Interviewer: The target is a chloramphenicol resistance protein from Lachnospiraceae: MAQEKTILESIREYLTTCPVFSGSVIHKDYLPDGEGYSVNTAKGEPVYKKYADGKVLKQYWFTVTMKALDTEDASRTVDGIGNCQYLEEWLEKQSQDGSLPVMEGVTPVRIDTVKSGYLDSREAGYVKYLMECRMVYLDNR

The starting antibody Fv, with heavy (HC) and light (LC) chains each numbered sequentially: VH: EVQLQESGAELVRPGTSVKMSCKAAGYTDTYYEIGWVKQRPGHGLEWIGDILPIYGSTNYNEKFKGKATLTADTSSSTAYMQLSSLTSEDSALYYCARHDFYNSFYSTYWGQGTLVTVSA VL: DIVMTQSPASLSASVGETVTITCRASENIFKFVTWYQQKQGKSPQLLVYNTKKLNEGVPSRFSGSGSGTQFSLKINSLQPEDFGSYYCQHTLDSIETFGTGTKLEIK

Structure prediction before any mutation:
Amino acid sequence: MAQEKTILESIREYLTTCPVFSGSVIHKDYLPDGEGYSVNTAKGEPVYKKYADGKVLKQYWFTVTMKALDTEDASRTVDGIGNCQYLEEWLEKQSQDGSLPVMEGVTPVRIDTVKSGYLDSREAGYVKYLMECRMVYLDNR
Amino acid sequence: EVQLQESGAELVRPGTSVKMSCKAAGYTDTYYEIGWVKQRPGHGLEWIGDILPIYGSTNYNEKFKGKATLTADTSSSTAYMQLSSLTSEDSALYYCARHDFYNSFYSTYWGQGTLVTVSA
Amino acid sequence: DIVMTQSPASLSASVGETVTITCRASENIFKFVTWYQQKQGKSPQLLVYNTKKLNEGVPSRFSGSGSGTQFSLKINSLQPEDFGSYYCQHTLDSIETFGTGTKLEIK
């Protein structure tokens, strides 16, 4: 018996199609040494709407982290806030176009950026930018 | 592109029921809701409930449970609201509104309203 | 339930003035506030969604701002067609509560 792909893995795969990542690896709940990207589980209310017949519109909370060098050299600086803004606009357009993750038994209907990209932390020569997101979906399982 | 056409004004007696319609025209997706909103003269907007037509699934404001019944006919792209046991407090303008789930769950398209007057 | 409170309840202003209407949510609703305009005798119309995104065809003299629990709609250089009622609504979850409304009247 094969386990179905997790929602987070489906989101990770979907995010790899966004140009801001340029074919880079997006990690799950993990950041490598150096520069990198991750998509992470987040806590939040799992039910968006419950209908009288028992159908449920659910929401999956996640974050995206972009870790970049903390340098004053403009030629070497990754534009972390700009990349977050690009991703936010990309996600909005993808939802409007119906171009959403494909998952078995689950029908995504949109992905929202609930909190736009911001500086999360600065440490040891790196800065981390964080975006807070949710995916709204029908669970047909 | 989507236009919502509501049924005409209703003059009805207390204790009866009325059923109004909201017909969608134009391009539509499968995953959208039709919501219903009450507005009395001089009052604000009051959410009654909504329906997900593809499944007939409903969600009601507690205040309107037992008062309003929402249904839909996907083959005609029409949603319906029935109000029962009418009183003078039900005299109001009733709007339908539609949002597609792809558009941040807000009401982008509104009908013109159905005026219901409950008179002895 | 999340309660949406608007202020002021009514406002008189002259053509050409700039006005600001506020909306406060009882809980964090992130950016998920929507503003509607209702001209007298007309259905509500979408103005602004996701705090600051203007609906198609909405003049740039309208702007939205805020985050979390505090939000504002600003109308620069009022025009005669801007008088009417304004409503906020949160769109975070399934309870579609409208704000209490603000009536904007010509002075």

Designer: All structures and changes in binding here are predicted, not measured.

Interviewer: How does the first mutant, LC T91→V with LC S94→E, fare?

Designer: It scores far below the start. Both new CDR-L3 residues form backbone hydrogen bonds with target Y48, while LC D93 stops packing there. The added bonds leave so large a drop unexplained.

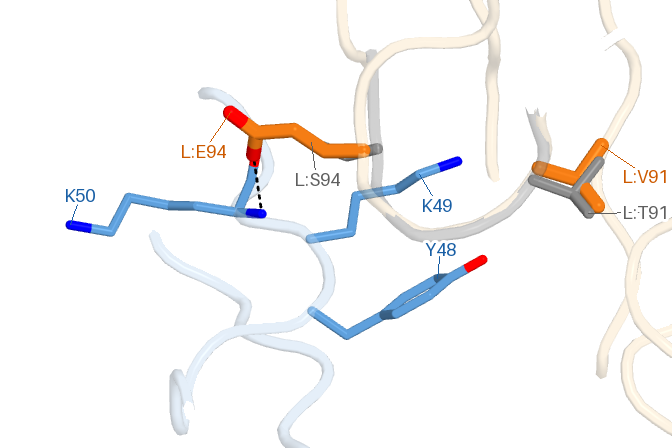
LC S94→E and T91→V near target Y48, K49 and K50, with old side chains gray, new ones orange and target residues blue. Dashes in these pictures mark polar contacts in a single prediction; a bond that most other predictions lack is treated as absent in the text.

Interviewer: What about HC F105→W with LC K31→L?

Designer: That scores below the start. The tryptophan adds target V109 to its contacts. Leucine rests against target V114 but cannot replace lysine's salt bridge to E88 or hydrogen bond to the T113 backbone, which may be the cost.

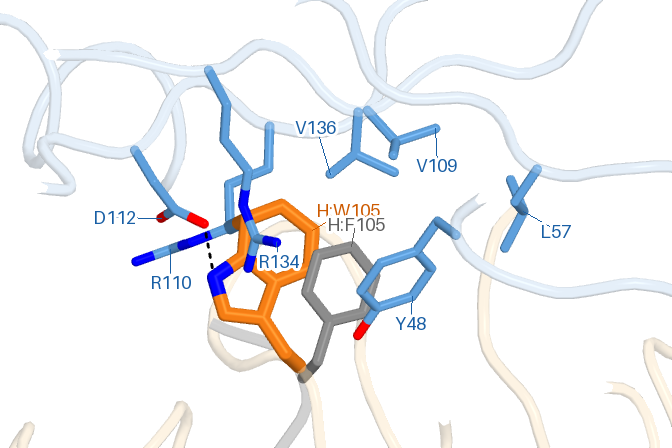
HC F105→W among target Y48, V109, R110 and V136.

Interviewer: And HC F101→L with LC K31→R?

Designer: This scores above the start and becomes the best design so far. In CDR-L1, arginine keeps both of lysine's bonds, while its longer, branched end can reach further: it packs against target T113 and hydrogen-bonds to S116. HC L101 gives up target L57, keeps V109 and gains a backbone bond to R110. Either mutation could be responsible.

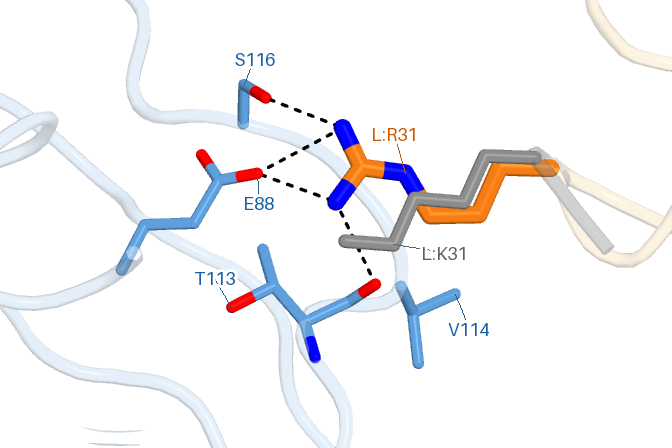
LC K31→R with target E88, T113, V114 and S116.

Interviewer: Building on that, LC F32→R and LC L92→W?

Designer: The pair scores far below the best design so far. LC F32 lay against target D112, V114 and R134, and the LC L92 backbone bonded to R134. Neither replacement holds a lasting contact, and the antibody shifts. Arginine may be unwelcome beside target R134, or tryptophan too bulky.

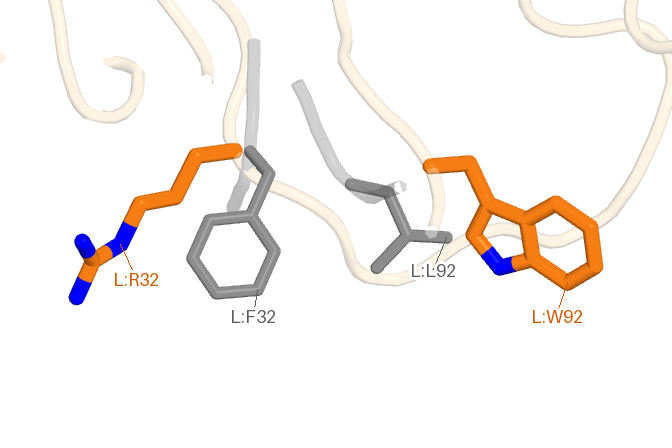
LC F32→R and L92→W, with the old binder overlaid on the new pose and no target residue near enough to draw.

Interviewer: What happens with HC Y55→S, HC S104→V and LC Y49→L?

Designer: They score far below the best design so far. HC Y55 packed against target K55 and L138 and hydrogen-bonded to N140, LC Y49 bonded to E92, and HC S104 only grazed the target. The mutant cannot be placed reliably, so blaming the lost tyrosines is only an inference.

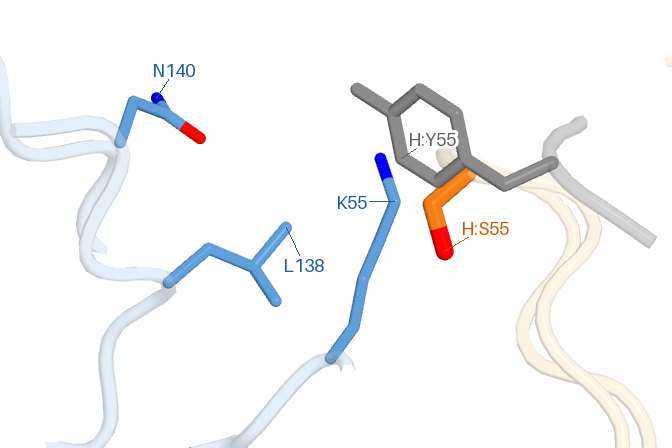
HC Y55→S with target K55, L138 and N140.

Interviewer: Next, HC L101→V with LC F30→Y?

Designer: It scores below the best design so far. Valine still touches target V109 but loses the backbone bond to R110. Tyrosine keeps target V114 but loses W61, perhaps because its hydroxyl fits that hydrophobic patch poorly.

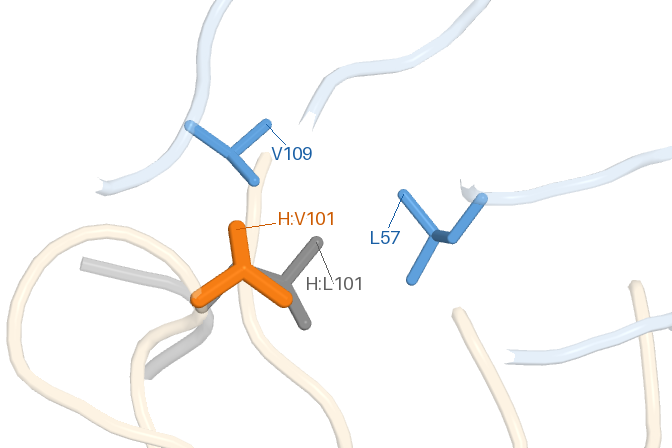
HC L101→V beside target L57 and V109.

Interviewer: How about LC Y49→R, T91→I and L92→M?

Designer: Together they score far below the best design so far. The arginine only brushes target E92, where tyrosine made a hydrogen bond. Methionine trades a backbone bond to target R134 for packing on W61. Isoleucine gains a backbone bond to target Y48, as valine did, so that bond is no guarantee of improvement.

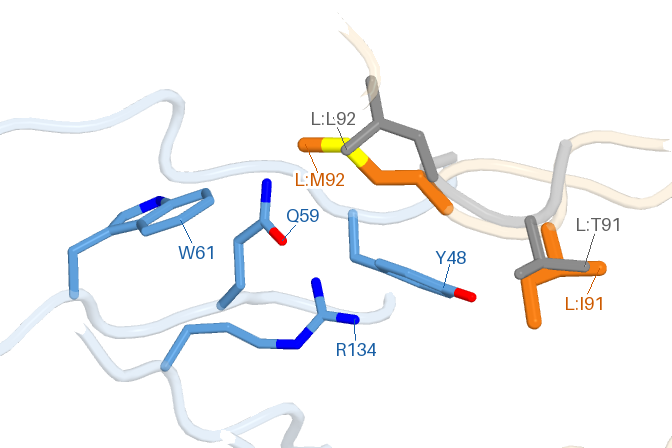
LC L92→M and T91→I near target Y48, Q59, W61 and R134.

Interviewer: Suppose LC Y49→R comes with HC F105→I instead?

Designer: That mutant scores below the best design so far. This time the framework arginine forms a salt bridge with target E92. HC position 105 has no stable contact before or after, but HC L101 loses target V109. The charge pair apparently does not offset the other changes.

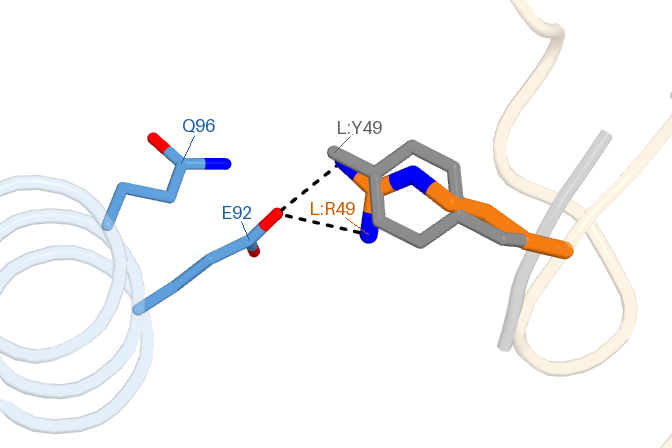
LC Y49→R with target E92 and Q96.

Interviewer: And methionine at both, HC F105→M and LC Y49→M?

Designer: The result scores below the best design so far. HC M105 gains packing against target Y48 and R110, but LC M49 loses the bond to E92. Tyrosine's hydroxyl, held on a rigid ring, may suit that glutamate, though position 49 never changes alone.

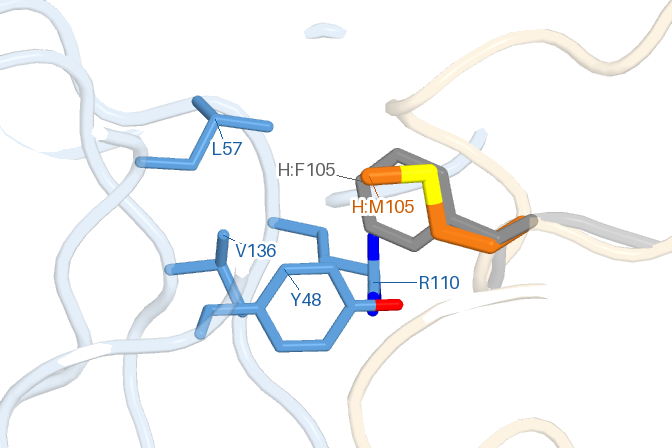
HC F105→M among target Y48, L57, R110 and V136.

Interviewer: What do HC Y102→R, HC N103→R and LC D93→T do?

Designer: They score above the best design so far, and all three carry forward. In CDR-H3, R102 exchanges tyrosine's packing on target L100 and V109 for contact with S95 and hydrogen bonds to the P108 and V109 backbone. HC R103 packs against target Q96, which asparagine hardly reached. Arginine's length and hydrogen-bond donors plausibly suit this polar edge. LC position 93 remains peripheral, and elsewhere LC K53 gains a salt bridge to target E88.

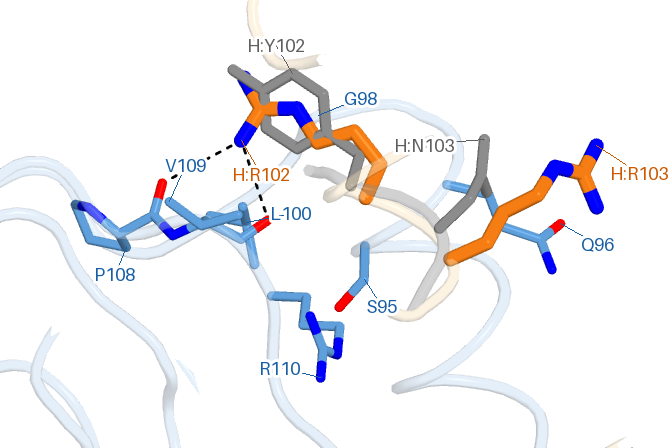
HC Y102→R and N103→R near target S95, Q96, P108 and V109.

Interviewer: From there, HC Y106→F with LC S94→G?

Designer: This scores above the best design so far and replaces it. Serine made only glancing contact, whereas glycine's backbone hydrogen-bonds to target Y48 and K49. Having no side chain may let the loop settle closer, although glutamate here also bonded to Y48, in a mutant that fared badly. HC position 106 has no consistent contact either way, but could act indirectly: HC L101 now reaches target L57.

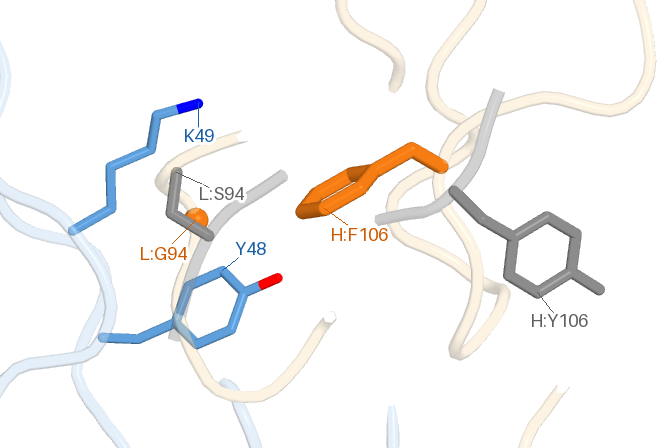
LC S94→G and HC Y106→F, with target Y48 and K49.

Interviewer: What if HC R102→Y is paired with LC R31→L?

Designer: The mutant scores below the best design so far. Tyrosine recovers its packing on target G98, L100 and V109 but loses the bond to the V109 backbone. Leucine keeps only target V114, dropping the bonds to E88, T113 and S116. Those polar links seem worth more than the hydrophobic contact.

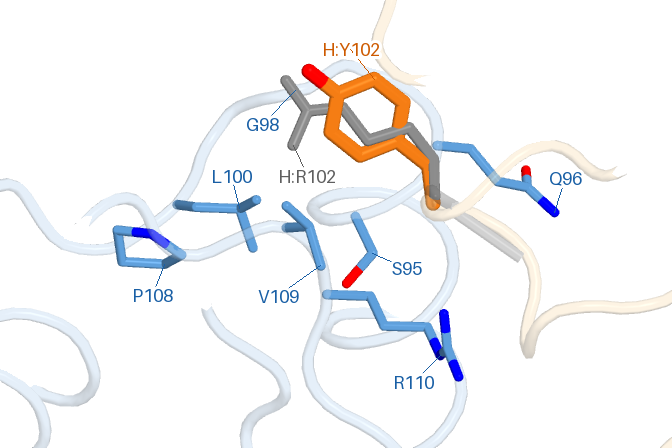
HC R102→Y near target S95, G98, L100 and V109.

Interviewer: And HC Y31→L with HC S57→D?

Designer: It scores about level with the best design so far, which stays. Leucine gives up packing on target T107 and V109. In CDR-H2, aspartate adds contact with target K55 but replaces a hydrogen bond to D53 with a nearby like charge. The contacts don't explain why this costs so little.

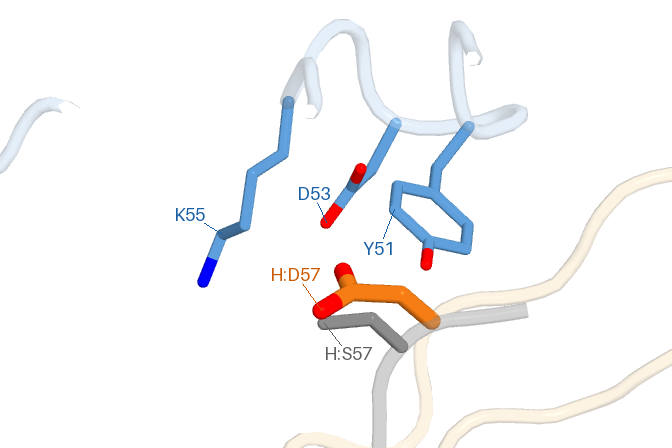
HC S57→D with target Y51, D53 and K55.

Interviewer: What about HC L52→P, S57→N and F106→S?

Designer: That combination scores below the best design so far. Proline still packs against target Y51, asparagine keeps the bond to D53, and position 106 stays out of steady contact. However, CDR-H3 contacts rearrange, with HC L101 losing target L57 and R110. The ring at 106 may support that loop.

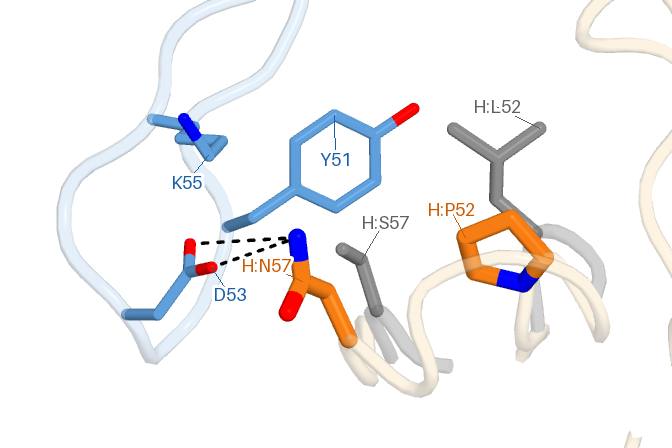
HC S57→N and L52→P near target Y51, D53 and K55.

Interviewer: Which design is best overall?

Designer: The one carrying HC F101→L, Y102→R, N103→R and Y106→F, with LC K31→R, D93→T and S94→G. It scores far above the start, with a confidently predicted interface: VH: EVQLQESGAELVRPGTSVKMSCKAAGYTDTYYEIGWVKQRPGHGLEWIGDILPIYGSTNYNEKFKGKATLTADTSSSTAYMQLSSLTSEDSALYYCARHDLRRSFFSTYWGQGTLVTVSA VL: DIVMTQSPASLSASVGETVTITCRASENIFRFVTWYQQKQGKSPQLLVYNTKKLNEGVPSRFSGSGSGTQFSLKINSLQPEDFGSYYCQHTLTGIETFGTGTKLEIK

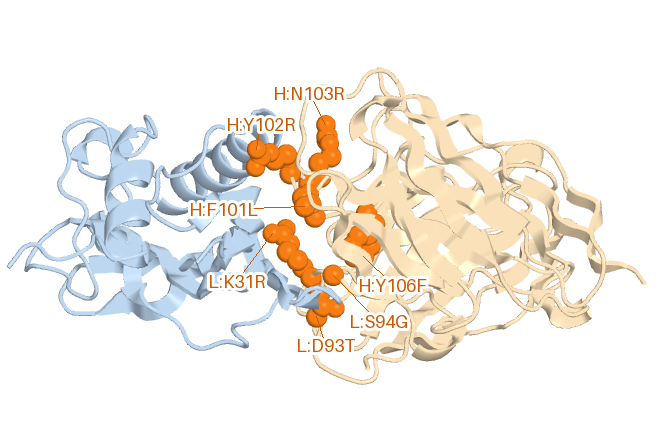
The final complex, with target pale blue, binder pale orange and changed side chains as orange spheres.

Interviewer: So what does this target want from a binder?

Designer: The predictions favor positive charge facing target E88 and E92, from LC R31 and K53, and negative charge facing K49, from HC E33 and D50. They favor aromatic packing by LC F30 and F32 around target V114, and retaining tyrosines at LC 49 and HC 55. CDR-H3 does best with leucine at 101, arginines at 102 and 103, and phenylalanines at 105 and 106. CDR-L3 does best with T91, L92 and G94, whose backbones bond to target R134, Y48 and K49.

They argue against leucine at LC 31, replacing LC T91 or L92, and treating extra contacts as proof of improvement. Since every mutant combines mutations, each single-position preference remains an inference.